The starting design was a minibinder of 77 residues that laid two helices across a largely helical face of its target, a Thiaminase-2/PQQC domain-containing protein from Cyanophyceae.

Target sequence: MQDVLEYIKHQEKKFSQLPFFQFLTNCKIDPEQRLVWFPCLAHFAMSFKDLNHDILQDESSDHPLQKIINQQSLEDGSHWKWYLRDLDTLGIDQVMRFSDFLKFIWSEKTIKTRRLSNNLVAMCRYETDILLKIVIIAAIEATGSTAQRAMAQVGDELQAVKNKRCFYISQHHVNVENAHFQFANENYLLNIELSAEQKAKALILVDYVFDSFTECMDGLMQFANQHKFKELVAKPKYALHR

Starting design: GSLTFRNVDLLEAARILTDLMDRYIEDPNFSESVTLEVADEEALRYALLRLGSMKEYVELDGQVGSTVTFTVRRTDR

The two are predicted to dock like this:
């Protein structure tokens, strides 16, 4: 397991160098504009509930590693509420025609976000080896850790400059995920041994997780290059009335 | 108000702490004093780590053996 965890750290370092994270941490850009992509994340942020509650959890299992998955999935399965709260805090939870919302979430602009969601579901549902399932989760947590740290810098600026306190986009989210890694490492992950076959498959799964998240981040960056934050709040074409 | 939970294992601790944060997110004026009597050392370590990650919304009031007391409320500066 140590070799795979080191590979995950190596992949996370490369992932952190993506243009999207350079954009998020560029303090010369208004913090709200650095979040213009936030509605594009909806399919992932909301469907992560189902990944955790419907696919990863198995309360009928007595396996020690499944108990760790269950505990982490309970925590991670609730973050969609943080996402919804932050839409309101940012002033971008606008009234719109239901069909306009559907067209946006299933548009070409958001396809890489939906692919991320679908790829994670496919990996987690079809993986029957619990050690490899733990590898998938560790890779997801590593991509999340990178993204959450970059978002937390924006969240700190929003609080300091605009008095807007976010939850999904916050140091709180970072702190929760750091506690996950500390608890798992101290109790379980460091003592797991993988066969040569399991290790080879683990590296493929890690690559697939990081590639899926990379495509999503590139999609968010493309959206942010083409749109201004004021488009999300200033000109609602989708008001409830026709 | 106050809540007491007894014989709390790892999964129950995760559920209780998650539900309390969810209630706070829905109502930032939510305030609750909580006593957790955890079932074992694993649940105790988890609860203390989780409460530490929630410092902006939770004040740890004390710990005596396997019993942890804390308050959920907004902590303003």
């Amino acid at each position: 397991m140590q070799d795979v965890l080191e590979y995950i750290k190596h992949q996370e370092k490369k992932f952190s160098q993506l243009p999207f994270f350079q954009f998020l941490t560029n303090c010369k850009i208004d913090p709200e504009q650095r979040l213009v992509w936030f509605p594009c994340l909806a399919h992932f942020a909301m469907s992560f509930k189902d990944l955790n509650h419907d696919i990863l959890q198995d309360e009928s299992s007595d396996h020690p590693l499944q108990k760790i998955i269950n505990q982490q999935s309970l925590e991670d399965g609730s973050h969609w509420k943080w996402y919804l709260r932050d839409l309101d805090t940012l002033g971008i939870d606008q009234v719109m025609r239901f069909s306009d919302f559907l067209k946006f979430i299933w548009s070409e602009k958001t396809i890489k976000t939906r692919r991320l969601s679908n790829n994670l579901v496919a990996m987690c549902r079809y993986e029957t080896d619990i050690l490899l399932k733990i590898v998938i989760i560790a890779a997801i947590e590593a991509t999340g850790s990178t993204a959450q740290r970059a978002m937390a810098q924006v969240g700190d600026e929003l609080q300091a400059v605009k008095n807007k306190r976010c939850f999904y986009i916050s140091q709180h989210h970072v702190n929760v995920e750091n506690a996950h890694f500390q608890f798992a490492n101290e109790n379980y992950l460091l003592n797991i041994e993988l066969s040569a076959e399991q290790k080879a498959k683990a590296l493929i799964l890690v690559d697939y997780v990081f590639d899926s998240f990379t495509e999503c981040m590139d999609g968010l960056m493309q959206f942010a290059n083409q749109h201004k934050f004021k488009e999300l709040v200033a000109k609602p074409k989708y008001a409830l009335h026709r | 108000g106050s809540l007491t939970f007894r014989n709390v294992d790892l999964l129950e601790a995760a559920r209780i702490l998650t539900d309390l944060m969810d209630r706070y997110i829905e109502d930032p004026n939510f305030s609750e004093s909580v006593t957790l009597e955890v079932a074992d050392e694993e649940a105790l370590r988890y609860a203390l780590l989780r409460l530490g990650s929630m410092k902006e919304y939770v004040e740890l009031d004390g710990q005596v053996g396997s019993t942890v007391t804390f308050t959920v409320r907004r902590t303003d500066r």

The binder's first helix ran from L10 and L11, near the target's Q71 and L74, to Y24 and I25, against the target's F167. Its second helix brought E42, Y46 and L49 to the target's F183 and Y57 to the target's H172. Binder residues R15, D22 and R50 formed salt bridges with the target's E59, K81 and E75, respectively. All structures and binding effects described here were computed, and none was measured. Each variant was made from the best design up to that point, called the parent sequence.

Scoring of R74->D against the target placed it level with the parent sequence. The binder's R74, in a loop, only grazed the target's R165, and aspartate made no lasting contact. Charge reversal might have favored this neighbor, but the short side chain formed no salt bridge, and the edit was not kept.

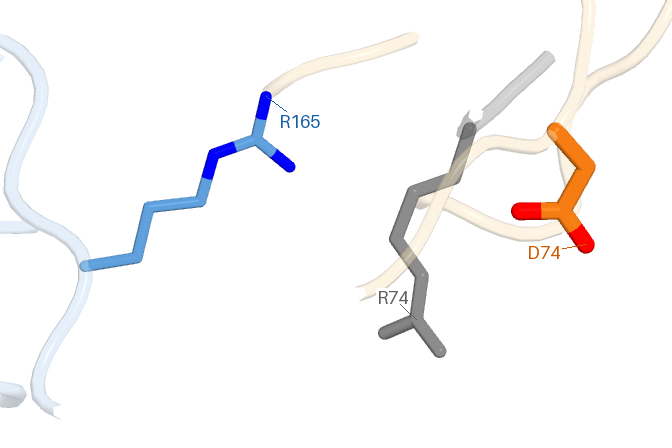
R74->D beside the target's R165, with the old side chain in gray, the new one in orange and target residues in blue. The close-ups each come from a single predicted structure, whose polar contacts are dashed; the description keeps to bonds found in a majority of the models.

Introducing R15->F brought a steep decline in predicted binding. On the first helix, arginine had paired with the target's E59 while packing against its L74. Phenylalanine could not form that ion pair, and its ring may have fitted poorly, but the variant could not be docked reliably enough to tell.

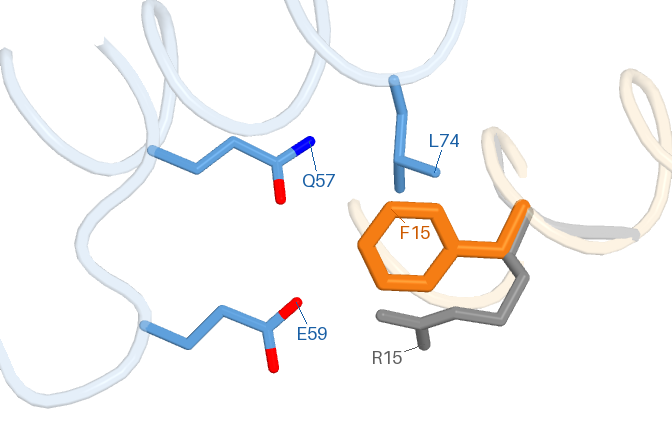
R15->F near the target's Q57, E59 and L74, with the variant laid onto the earlier design's pose.

The R15->A mutant was expected to bind less avidly than the parent sequence. Alanine still touched the target's L74 but gave up the salt bridge to E59. Since even a small, helix-friendly residue fell short, the charged end of arginine probably mattered, and R15 stayed.

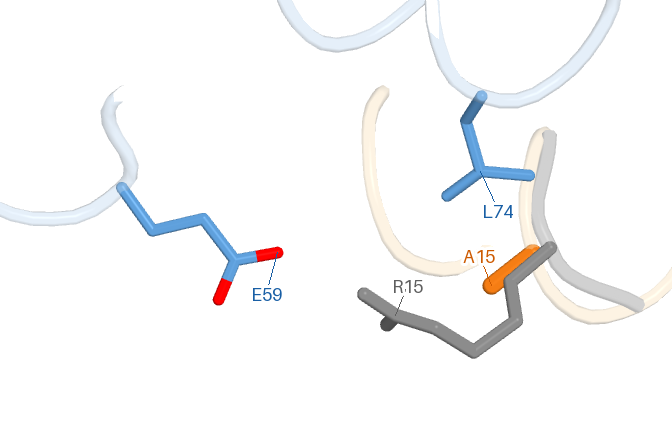
R15->A with the target's E59 and L74.

Scoring placed E42->F + Y46->Q, both on the second helix, below the parent sequence. Phenylalanine reached the target's I68 but lacked the glutamate's packing on F183 and hydrogen bond to Y188. Tyrosine had lain against the target's Q71, E75 and F183 and hydrogen-bonded to E75, whereas glutamine merely brushed Q71. The binder's L10 and L49 also lost F183. Uncovering that aromatic side chain was a plausible cause, though the edits were not tested separately.

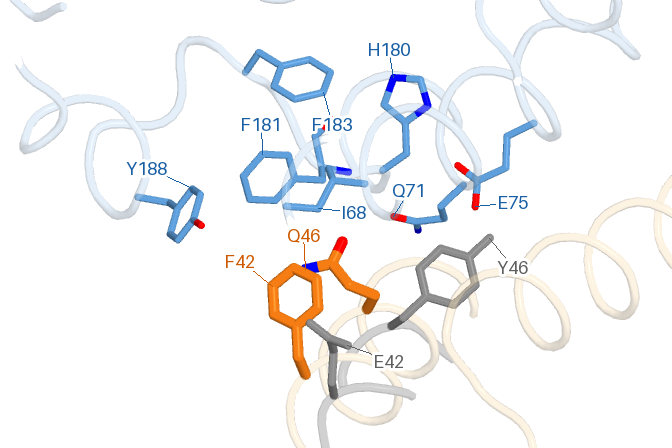
E42->F + Y46->Q among target residues including I68, Q71, E75, F183 and Y188.

With M21->E + S53->A came an improvement in predicted binding. On the first helix, methionine had packed against the target's F167 and H172; glutamate instead lay against W82 and hydrogen-bonded to H172. On the second helix, alanine retained serine's contact with the target's N175 and added V176, as suited a small nonpolar group with a strong helical preference. Either edit could have supplied the gain. Both were carried forward, despite the loss of a backbone hydrogen bond from the binder's I25 to the target's R85.

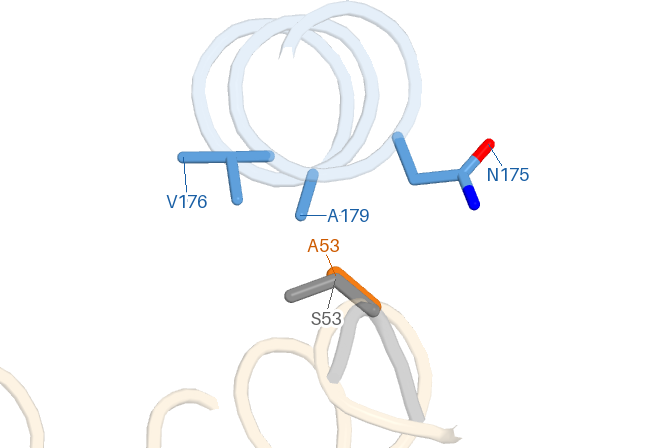
S53->A with the target's N175, V176 and A179.

The D61->Y mutant was predicted to bind more weakly than the new parent sequence. Position 61 lay on a binder strand, where neither residue held a contact with the target. Elsewhere, the binder's Y57 lost a hydrogen bond to the target's H172, and small packing changes went both ways. The contacts offered no direct explanation, and D61 remained.

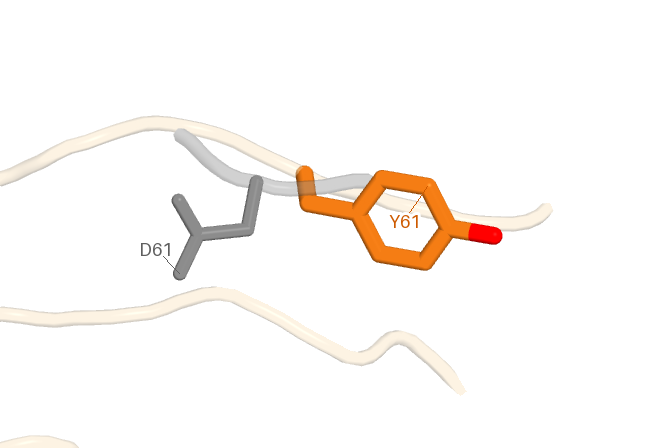
D61->Y, with the old binder laid onto the new pose and no target residue close enough to be drawn.

Scoring of E42->M + R50->K put it above the parent sequence. Methionine traded the hydrogen bond to the target's Y188 for packing against I68 and F183, and the binder's L10 also reached I68. Lysine, further along the second helix, preserved arginine's packing and salt bridge with the target's E75. A flexible nonpolar side chain at 42 was the more visible change, but its share of the gain was not isolated. Both edits entered the parent sequence.

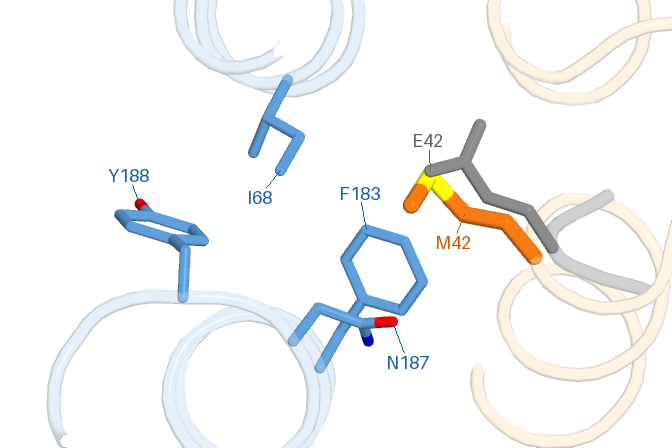
E42->M with the target's I68, F183, N187 and Y188.

Introducing E26->D produced no real shift in predicted binding. At the end of the first helix, glutamate had only skimmed the target's R85, while aspartate formed a salt bridge with it. The binder's Y57 meanwhile switched its hydrogen bond from the target's H172 to R165. An ion pair at the rim may have gained little over contact with water, and E26 was retained.

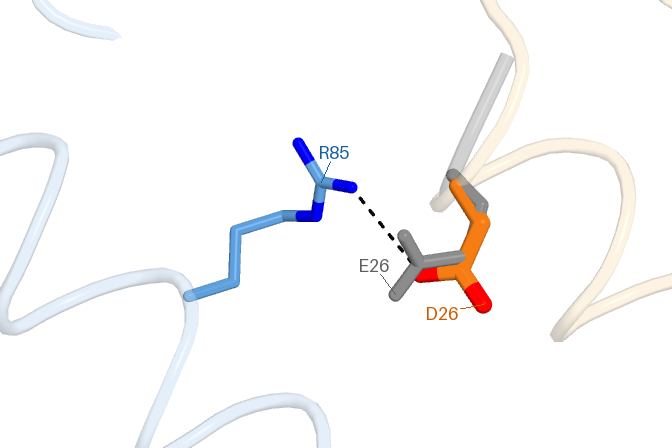
E26->D beside the target's R85.

The R45->E + R74->S mutant was expected to bind about as well as the parent sequence. On the second helix, R45 had by now formed a salt bridge with the target's E186. Glutamate put like charges together there, but packed on F183 and hydrogen-bonded to N187. Serine removed the loop's positive charge from beside the target's R165 and made no steady contact. Gains and losses may have cancelled, and neither edit was adopted.

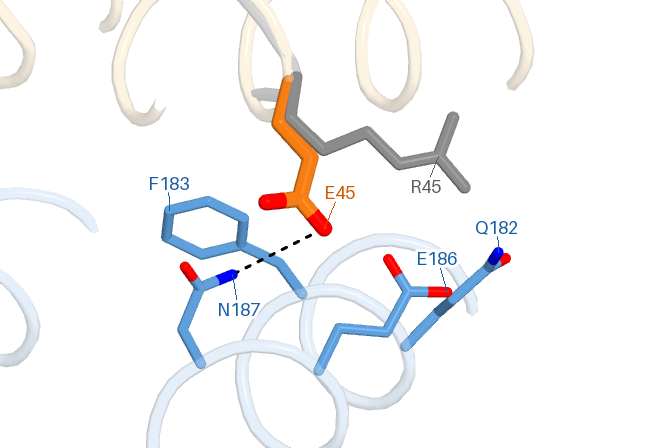
R45->E with the target's Q182, F183, E186 and N187.

Scoring left L11->F even with the parent sequence. Early in the first helix, leucine packed against the target's E59, N70 and L74; phenylalanine kept these and reached Q57 too. The site apparently had room for a ring without rewarding it, so leucine stayed.

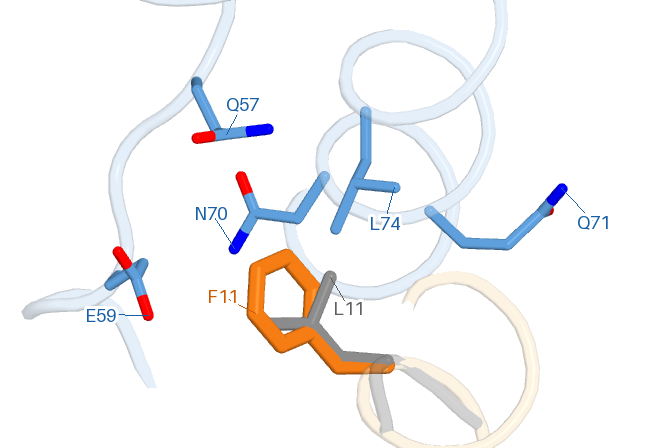
L11->F among the target's Q57, E59, N70, Q71 and L74.

Introducing L10->F + Y46->F caused a large drop in predicted binding. Both new rings touched the target's Q71 and F183, but position 10 lost I68, and position 46, stripped of its hydroxyl, lost both its hydrogen bond and its packing with E75. The binder's L11 also came away from the target's E59 and L74. Extra bulk may have displaced the first helix, or the missing hydroxyl may have loosened the second; the paired edits could not distinguish these.

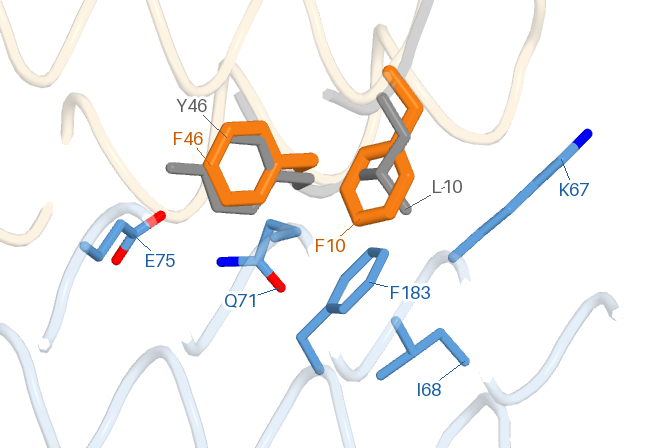
L10->F + Y46->F with the target's K67, I68, Q71, E75 and F183.

The Y57->L mutant was predicted to bind more avidly than the parent sequence. Late in the second helix, tyrosine had packed on the target's H172 and hydrogen-bonded to it; leucine kept only the packing. The binder's Y24 now lay against the target's R165 and F167, and R45 against F183, although L10 lost I68 and E56 lost a salt bridge to R165. The smaller side chain may have let its neighbors settle more closely, outweighing the polar losses. This edit was carried forward.

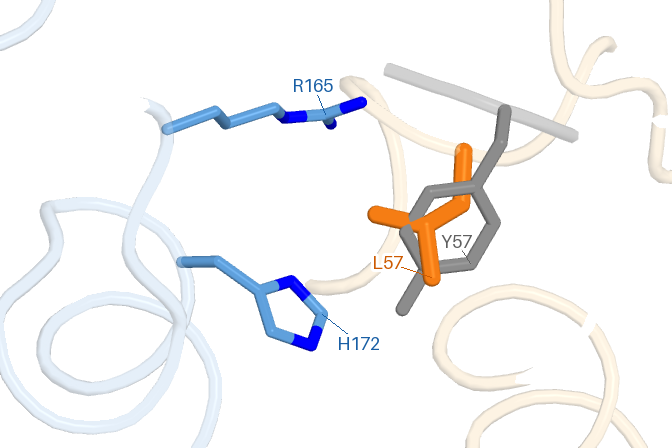
Y57->L near the target's R165 and H172.

Scoring of E56->R placed it below the updated parent sequence. The glutamate, on the second helix, had only fleeting contact with the target's R165, Q171 and H172. Arginine formed a salt bridge with D156 and packed on Q171, but the binder's R45 lost both F183 and E186. The new contacts may have come at the expense of the helix's other end, and E56 was kept.

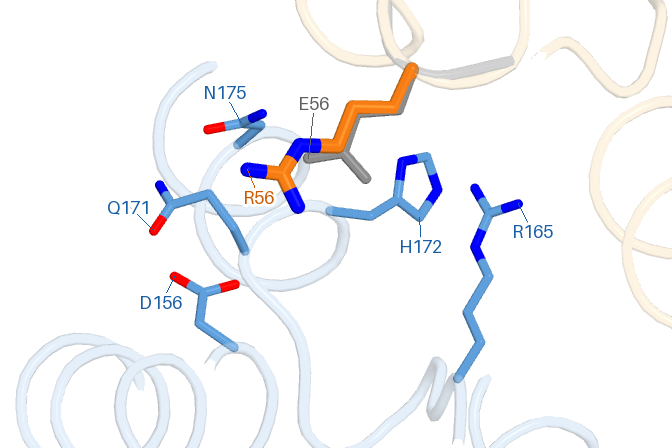
E56->R among the target's D156, R165, Q171, H172 and N175.

Introducing I25->L + R74->I led to a decline in predicted binding. On the first helix, leucine preserved packing with the target's W82, R85 and F167 and restored the backbone hydrogen bond to R85. Isoleucine in the loop made no lasting target contact. Elsewhere, binder E21 lost packing on H172, R45 lost F183, and E56 replaced D76 as the partner of the target's R165. These scattered changes singled out neither edit, and both were dropped.

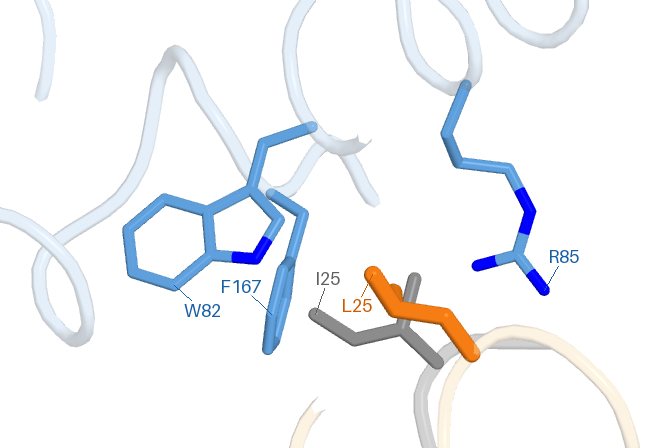
I25->L with the target's W82, R85 and F167.

The R45->I mutant was expected to bind less tightly than the parent sequence. Isoleucine maintained packing on the target's F183 but could not pair with E186, and a new contact between binder M42 and target Y188 did not compensate. Since glutamate had been tolerated here alongside R74->S, the position may have favored a long polar side chain more than a positive charge as such. R45 stayed.

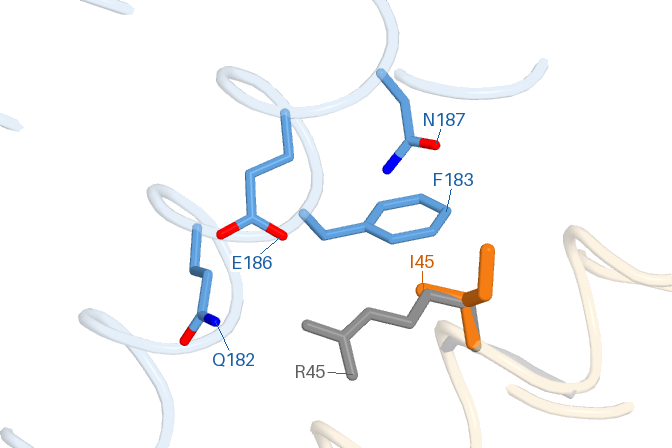
R45->I with the target's Q182, F183, E186 and N187.

Scoring put E21->K + A53->F far below the parent sequence. Glutamate had packed against the target's W82 and H172 and hydrogen-bonded to the latter, while alanine sat against N175 and V176. The variant yielded no trustworthy pose. Charge reversal beside the histidine or a ring crowded into alanine's space could each have been responsible.

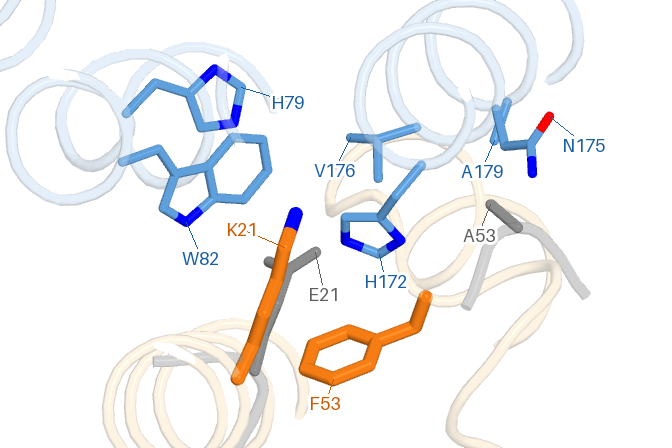
E21->K + A53->F near the target's W82, H172, N175 and V176, with the variant laid onto the earlier design's pose.

Introducing R15->I + E56->R brought a sharp fall in predicted binding, and the variant's position on the target remained uncertain. Isoleucine could not reproduce the salt bridge to the target's E59, and the edit at 56 had already been unfavorable alone. The result agreed with the earlier losses at position 15 without isolating it.

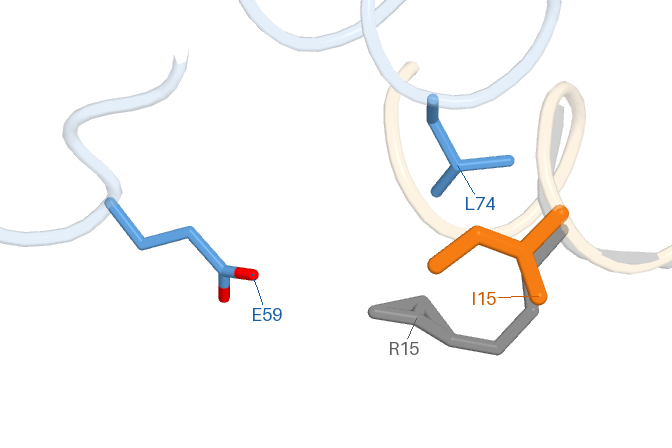
R15->I near the target's E59 and L74, with the variant laid onto the earlier design's pose.

The best design overall therefore carried M21->E + E42->M + R50->K + S53->A + Y57->L. It was predicted to bind far better than the starting design, with a confidently modelled interface.

Final design: GSLTFRNVDLLEAARILTDLEDRYIEDPNFSESVTLEVADEMALRYALLKLGAMKELVELDGQVGSTVTFTVRRTDR

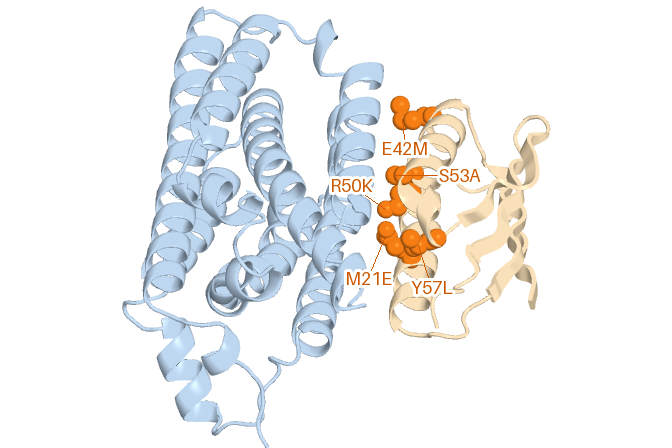
The whole final complex, with the target in pale blue, the binder in pale orange and the side chains that differ from the start as orange spheres.

Taken together, the predictions favored covering the target's F183 with binder L10, M42, Y46 and L49, and its F167 with Y24 and I25. They favored arginine at binder position 15 for the target's E59, and tyrosine at 46 with a basic residue at 50 for E75. Near the target's H172, the preferred combination was a hydrogen-bonding glutamate at 21, a small residue at 53 and, on the evidence of a single edit, leucine rather than tyrosine at 57. Position 45 suited a long polar side chain, while 11 accepted leucine or phenylalanine.

The predictions argued against nonpolar residues at 15, isoleucine at 45, arginine at 56 and tyrosine at 61. Replacing Y46, enlarging 10 or 53, and making 21 positive were also disfavored, though only in paired edits. New salt bridges at the rim brought no predicted gain, whereas the successful variants combined the existing links to the target's E59 and E75 with better-fitting nonpolar packing.